Shaping a minibinder against the UPF0102 protein OO016_04365

The surface covered by the binder had two parts: a helix bearing both charged and nonpolar side chains, and a neighboring lysine-rich loop and strand. It belonged to the UPF0102 protein OO016_04365 from Flavobacteriaceae. All structures and binding effects described here were computed, not measured.

Target sequence: MGDSYLLGKRGEDAAAKFLQEIGYEIIGRNYRYMKAEIDLIARKGDTLAIVEVKTRTGTPLEKVLDAIHRRKIERLLQAADHFIVSNQLQVNARFDIIWITRDRKGFKLDHIENAFYHF

Starting minibinder, 63 residues: MKTIEYEFGDSTIEVSADMFRSDPDDEDGDGHYILLPKGTALVFISREDYEEAKAEILRKLAQ

Modelled complex:
């Protein structure tokens, strides 16, 4: 359970706790619609954050962000829209990334709001 | 607002005294973190590591 405990569930749980600490309510986890899976769905006011939790595997964040395809983004937003309509929410979707960098004592978490916008 | 530089993994981060967060009800140990500006957090995997880091940071801030 050493260094690998930060992958997968542990990182997602910490991301959810961080979002709650800064005022978000977690209203969905691992939401699947069509060909998309959304790691976390978090709400703060009229914003619905569609959150992807990523653990650094050696590739710099900049290159990971550059590799995100428009088709993937469109599928995630379509899944978010389905979630919004199905739950009768009055919110605006935003795509975010939570970037996790491992360390022996824990991990550093970077929340990148509106990740498509920062490209 | 006084800060000091704290090393966490490969990062060097400016930390001040008002950034410490601890959830006493968190039995799994990841409720202890330093909440930084601009959407960053340093999450510790144990309360012991968190308290050790906190003591070190507060000591340096008092200098």
């Amino acid at each position: 359970m050493g260094d690998s405990y930060l992958l997968g569930k542990r990182g997602e749980d910490a991301a959810a706790k961080f979002l709650q600490e800064i005022g978000y309510e977690i209203i969905g986890r691992n939401y699947r619609y069509m060909k998309a899976e959304i790691d976390l769905i978090a709400r703060k006011g009229d914003t619905l954050a569609i959150v992807e939790v990523k653990t650094r595997t050696g590739t710099p964040l900049e290159k990971v962000l550059d590799a995100i395809h428009r088709r993937k983004i469109e599928r995630l937003l379509q899944a978010a829209d389905h979630f919004i309509v199905s739950n009768q929410l009055q919110v605006n979707a935003r795509f975010d990334i939570i970037w996790i960098t491992r360390d022996r004592k824990g991990f550093k978490l970077d929340h990148i709001e509106n990740a498509f916008y920062h490209f | 607002m006084k800060t000091i530089e704290y090393e966490f993994g490969d990062s060097t981060i400016e930390v001040s005294a008002d950034m410490f967060r601890s959830d006493p009800d968190d039995e799994d140990g990841d409720g202890h973190y330093i909440l930084l500006p601009k959407g960053t957090a340093l999450v510790f995997i144990s309360r012991e590591d968190y308290e050790e880091a906190k003591a070190e940071i507060l000591r340096k801030l008092a200098q």

The binder's fifth strand and its flanking residues formed backbone hydrogen bonds with target K105, F107, L109 and H111. Each candidate was made from the working design, meaning the best so far, and compared with it.

1. In a word, the prediction for F8Y was worse. In the binder's first strand, F8 had rested against target D103, G106, F107 and K108. The tyrosine could not be placed reliably, so the cost of its hydroxyl went unexplained, and F8 stayed.

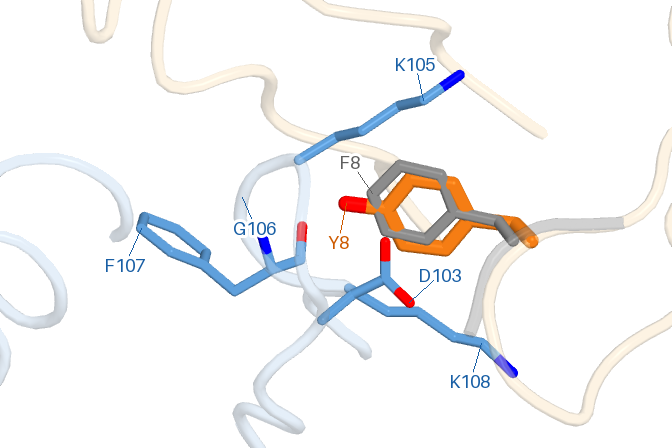
F8Y is shown near target D103 and K105 to K108, with the old side chain gray, the new one orange and target residues blue. In every panel, a dashed line is a polar contact in that particular model; the discussion ignores those that don't recur across predictions.

2. The D30F mutation was predicted to help greatly. The binder's loop aspartate had only grazed target R10 and K17, whereas phenylalanine lay against target R10, D13, A14 and F107. Covering this patch and removing a negative charge near D13 probably outweighed the lost salt bridge between binder R21 and target E21. This became the working design.

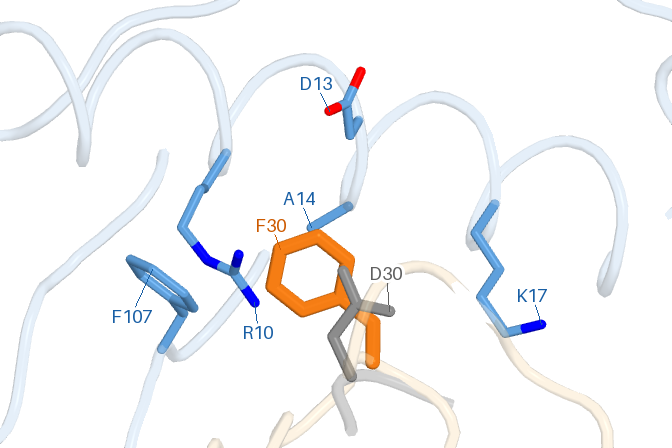
D30F is shown with target R10, D13, A14, K17 and F107.

3. When I4A, I13F and D49F were made together, binding was expected to be better. Binder position 4 had no lasting target contact either way, while positions 13 and 49 kept their partners, target K108 and K105 respectively. Aromatic rings can cover a lysine's hydrocarbon stem, but no single mutation could be credited. All three were carried forward.

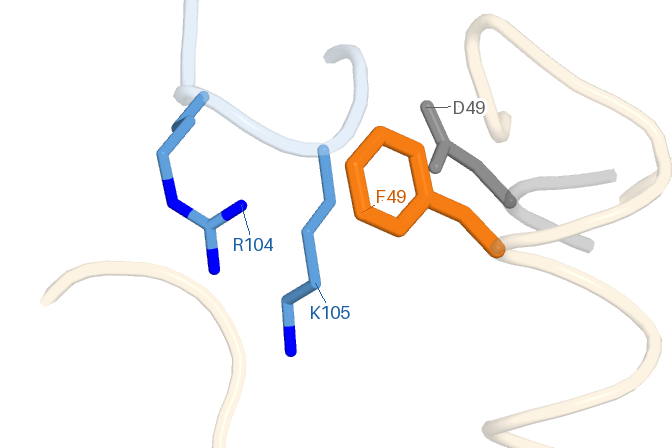
D49F is shown with target R104 and K105.

4. In the F49Y candidate, modelled binding was about as strong as in the working design. Either ring, projecting from the binder's helix, leaned on target K105, and the hydroxyl found no new partner. F49 was kept.

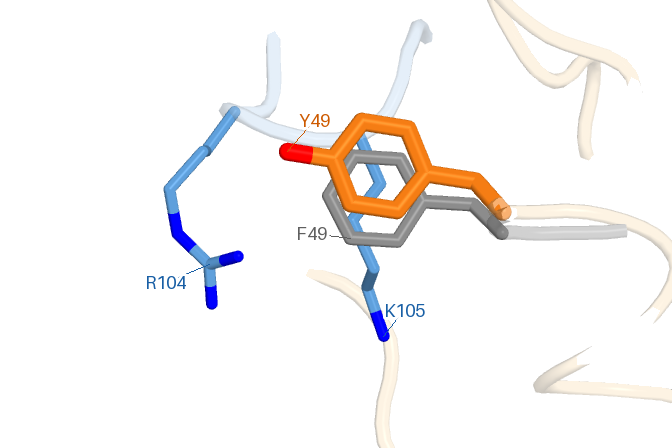
F49Y is shown with target R104 and K105.

5. In terms of predicted binding, F49D was neither a gain nor a loss. Aspartate still touched target K105, which traded contacts with binder E7 and F8 for one with F44. This reversal suggested that the gain in candidate 3 had come from I4A, I13F or both. The working design was unchanged.

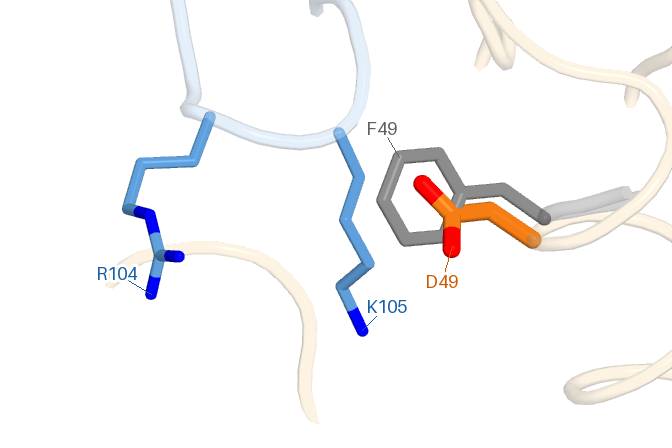
F49D is shown with target R104 and K105.

6. With F8H, computed binding came out weaker. Phenylalanine had spanned target D103 and K105 to K108, but histidine met only D103, through packing and a hydrogen bond. Binder Y6, E7 and G9 also lost hydrogen bonds to that loop. The more polar ring apparently seated this region less well, and F8 stayed.

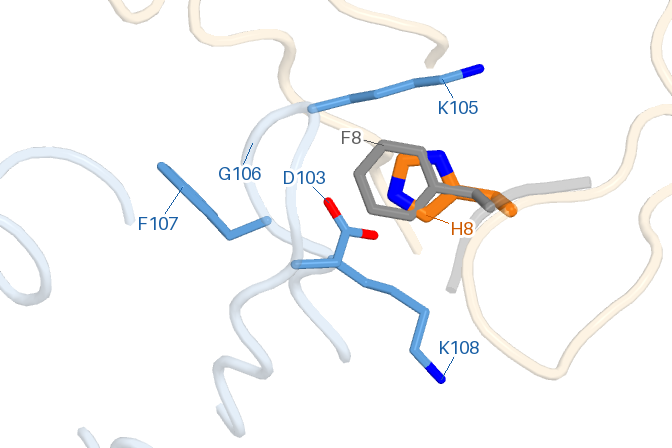
F8H is shown with target D103 and K105 to K108.

7. Summed up in a word, F30V was predicted to be better. Valine gave up target F107 but still covered R10, D13 and A14, while target K17 exchanged contact with binder D26 for Y33. A compact nonpolar group may have fitted more comfortably against the helix. V30 entered the working design.

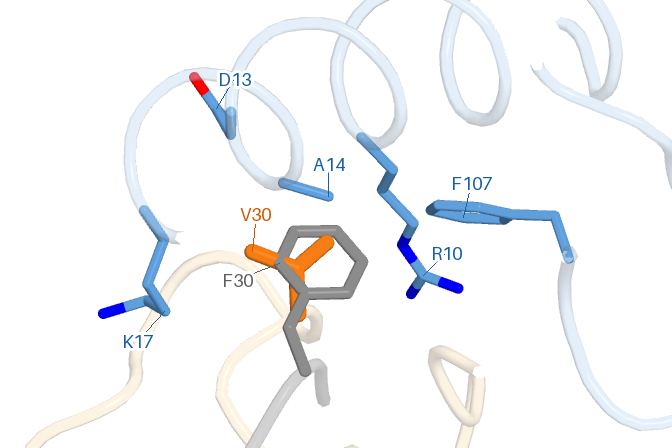
F30V is shown with target R10, D13, A14, K17 and F107.

8. The combination of E7W, V30H and F49D seemed to hurt in the model. Binder positions 7 and 49 kept their contacts with target K105, while histidine at 30 reached target F107 but left R10. Since F49D alone had been neutral earlier, suspicion fell on the polar histidine or the bulky tryptophan. None was kept.

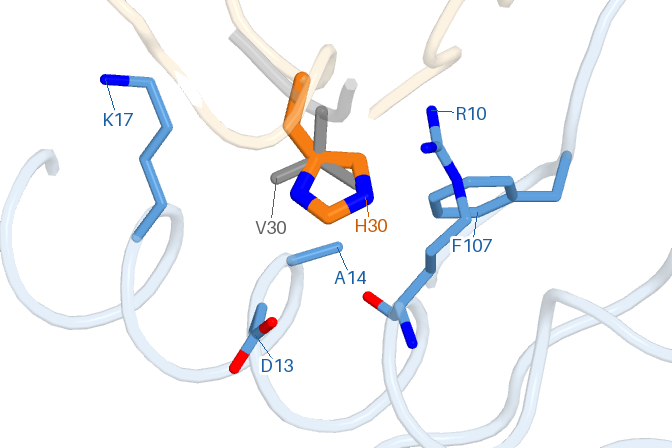
V30H is shown with target R10, D13, A14, K17 and F107.

9. Once Y6F, A41R and I45D were made, binding was expected to be far poorer. Removing the hydroxyl from binder Y6 ended its hydrogen bond to target K105. Binder R41 reached target F18, and D45 formed salt bridges with target R10 and R102. Stripping water from two new charges may have cost more than these contacts repaid, though the effects could not be separated. All three were dropped.

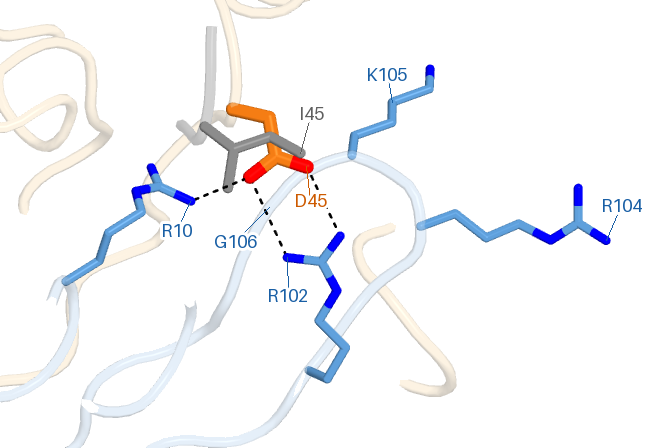
I45D is shown with target R10, R102, R104, K105 and G106.

10. In the candidate carrying F8M, V30F and V43I, predicted binding was weaker than in the working design. Methionine retained only target D103 from the ring's broad footprint, and isoleucine at binder 43 exchanged target A14 for L109. Binder F30 added target K17 and F107 but reversed an earlier favorable mutation. Positions 8 and 30 were thus both plausible causes, and the candidate was set aside.

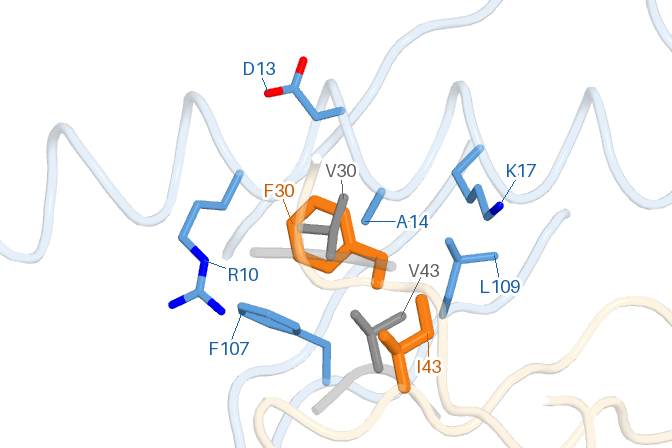
V30F and V43I are shown with target R10, D13, A14, K17, F107 and L109.

11. With G31D, modelled binding came out weaker. The binder's loop glycine had brushed target K17, but aspartate found no stable partner, and neighboring V30 lost target R10 while gaining K17. Glycine permits unusual backbone angles, so replacing it may have distorted the loop. G31 remained.

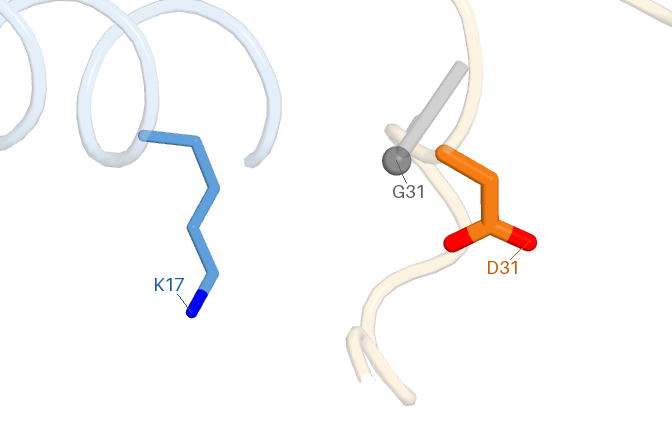
G31D is shown with target K17.

12. The one-word prediction for F44Y was neutral. In the binder's fifth strand, phenylalanine had only skimmed target K105 and G106. Tyrosine settled against K105, but binder E7 and F8 lost their hold on that lysine, perhaps an even trade. F44 was retained.

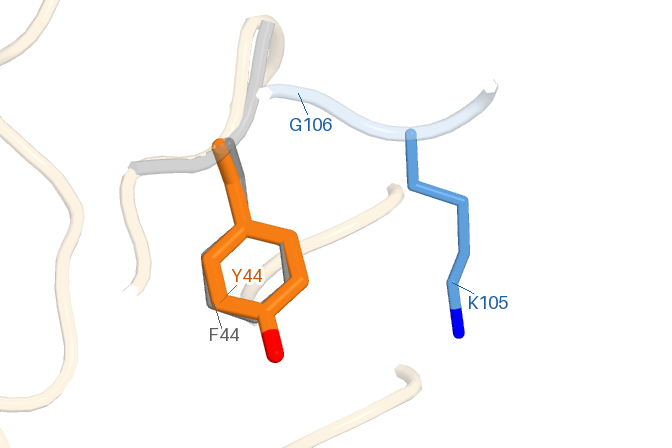
F44Y is shown with target K105 and G106.

13. Together, G31Q, L35K and F44A were predicted to hurt badly. Binder Q31 gained a hydrogen bond to target K17, and position 44 remained peripheral. In the fourth strand, lysine replaced the leucine's packing against target F18 and E21 with a salt bridge to E21. Losing that nonpolar cover or the loop glycine could have contributed, and none of the mutations was adopted.

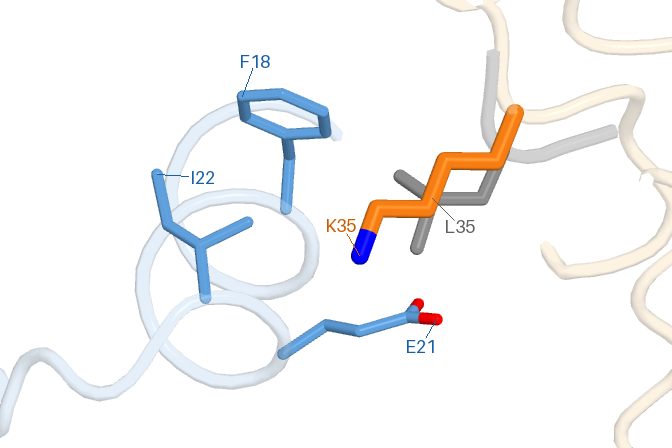
L35K is shown with target F18, E21 and I22.

14. When D28E was made, binding was expected to be comparable. Both acids sat in the binder's loop against the similarly charged target D13, so lengthening the side chain presumably left any repulsion in place. D28 stayed.

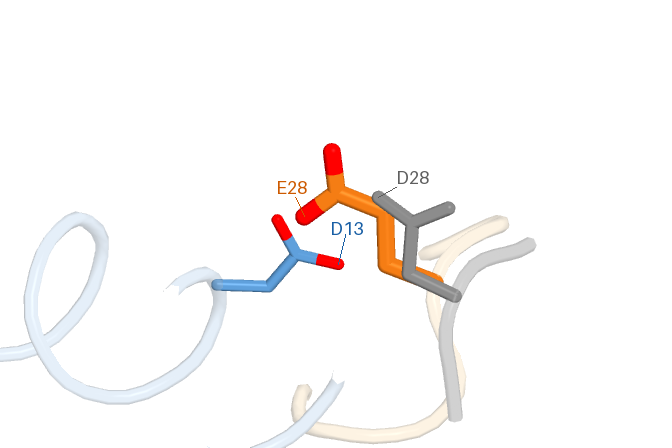
D28E is shown with target D13.

15. In the T40E candidate, computed binding roughly matched the working design. Threonine in the binder's fifth strand had touched target K108 and hydrogen-bonded to D110. Glutamate formed a salt bridge with K108 but put a negative charge beside D110, and the effects may have cancelled. T40 was kept.

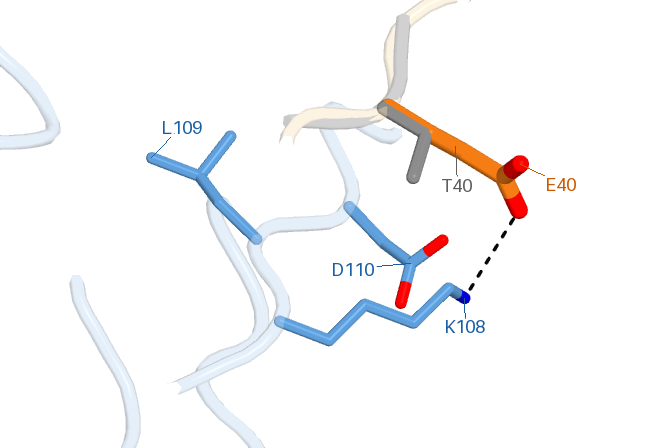
T40E is shown with target K108, L109 and D110.

16. For predicted binding, Y33F was neither a step forward nor a step back. Tyrosine in the binder's fourth strand had lain against target K17 and hydrogen-bonded to E21. Phenylalanine simply rested on E21, while binder D26 gained a salt bridge to target K17. The hydroxyl appeared dispensable, but Y33 remained.

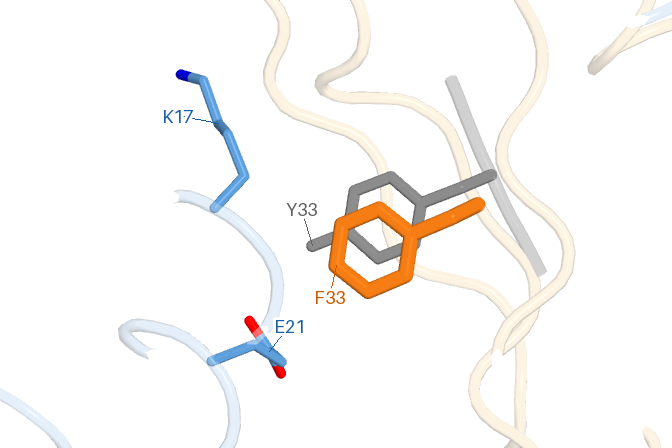
Y33F is shown with target K17 and E21.

17. With V43W, modelled binding came out about equal. Tryptophan preserved the valine's contacts with target A14 and F107, including the backbone hydrogen bond, and also reached target K17, F18 and L109. The contacts did not explain why this wider reach earned nothing. V43 stayed.

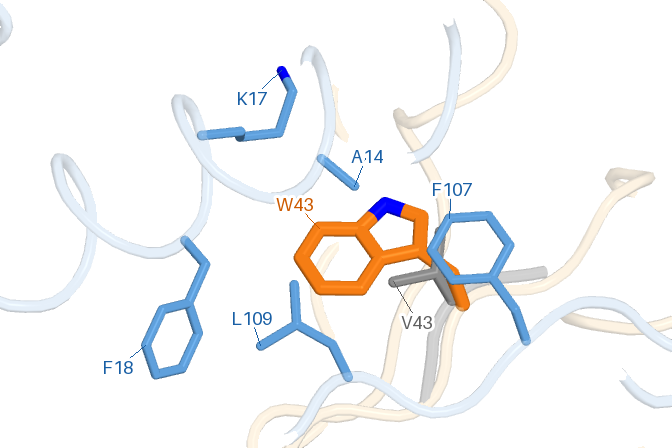
V43W is shown with target A14, K17, F18, F107 and L109.

18. F49Y, now tried with binder V30 in place, was in a word neutral in the prediction. Tyrosine again lay against target K105 as phenylalanine had, and the working design stood.

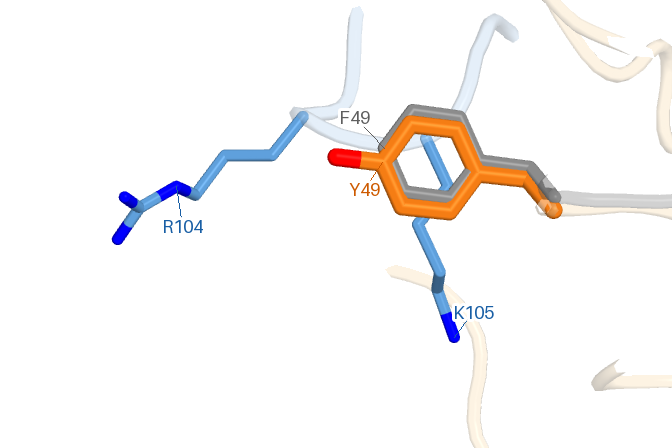
F49Y is shown beside target R104 and K105.

The best design overall was candidate 7, which differed from the start by I4A, I13F, D30V and D49F. It was predicted to bind far better than the start, and its interface was modelled with confidence.

Final sequence: MKTAEYEFGDSTFEVSADMFRSDPDDEDGVGHYILLPKGTALVFISREFYEEAKAEILRKLAQ

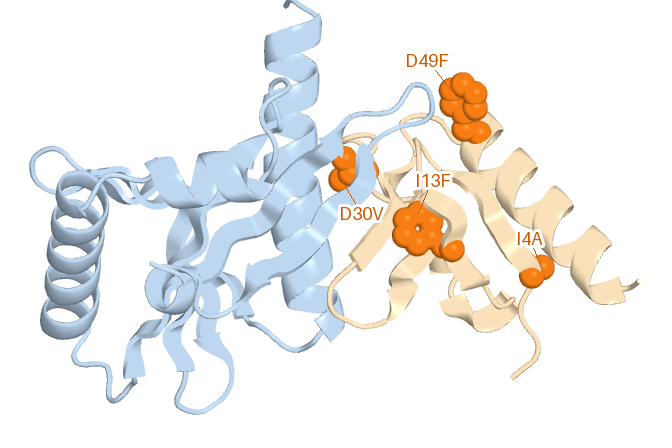
The final complex is shown with the target pale blue, the binder pale orange and the side chains that differ from the start as orange spheres.

For this target, the predictions favored a binder that paired its backbone, from G39 to I45, with the target's strand and loop, and placed nonpolar side chains around that pairing. Binder position 8 did best with phenylalanine against the target loop. Position 30 called for a nonpolar group against target R10, D13 and A14, with valine ahead of phenylalanine and both far ahead of aspartate. Glycine was preferred to aspartate at 31. Binder A4 and F13, the latter against target K108, were supported only as part of a group.

The predictions tolerated the alternatives tried singly at binder positions 28, 33, 40, 43, 44 and 49. They disfavored more polar rings at 8 and, on evidence from combined mutations only, charges in place of binder L35, A41 or I45. Extra bulk or a new salt bridge was no guarantee of better predicted binding.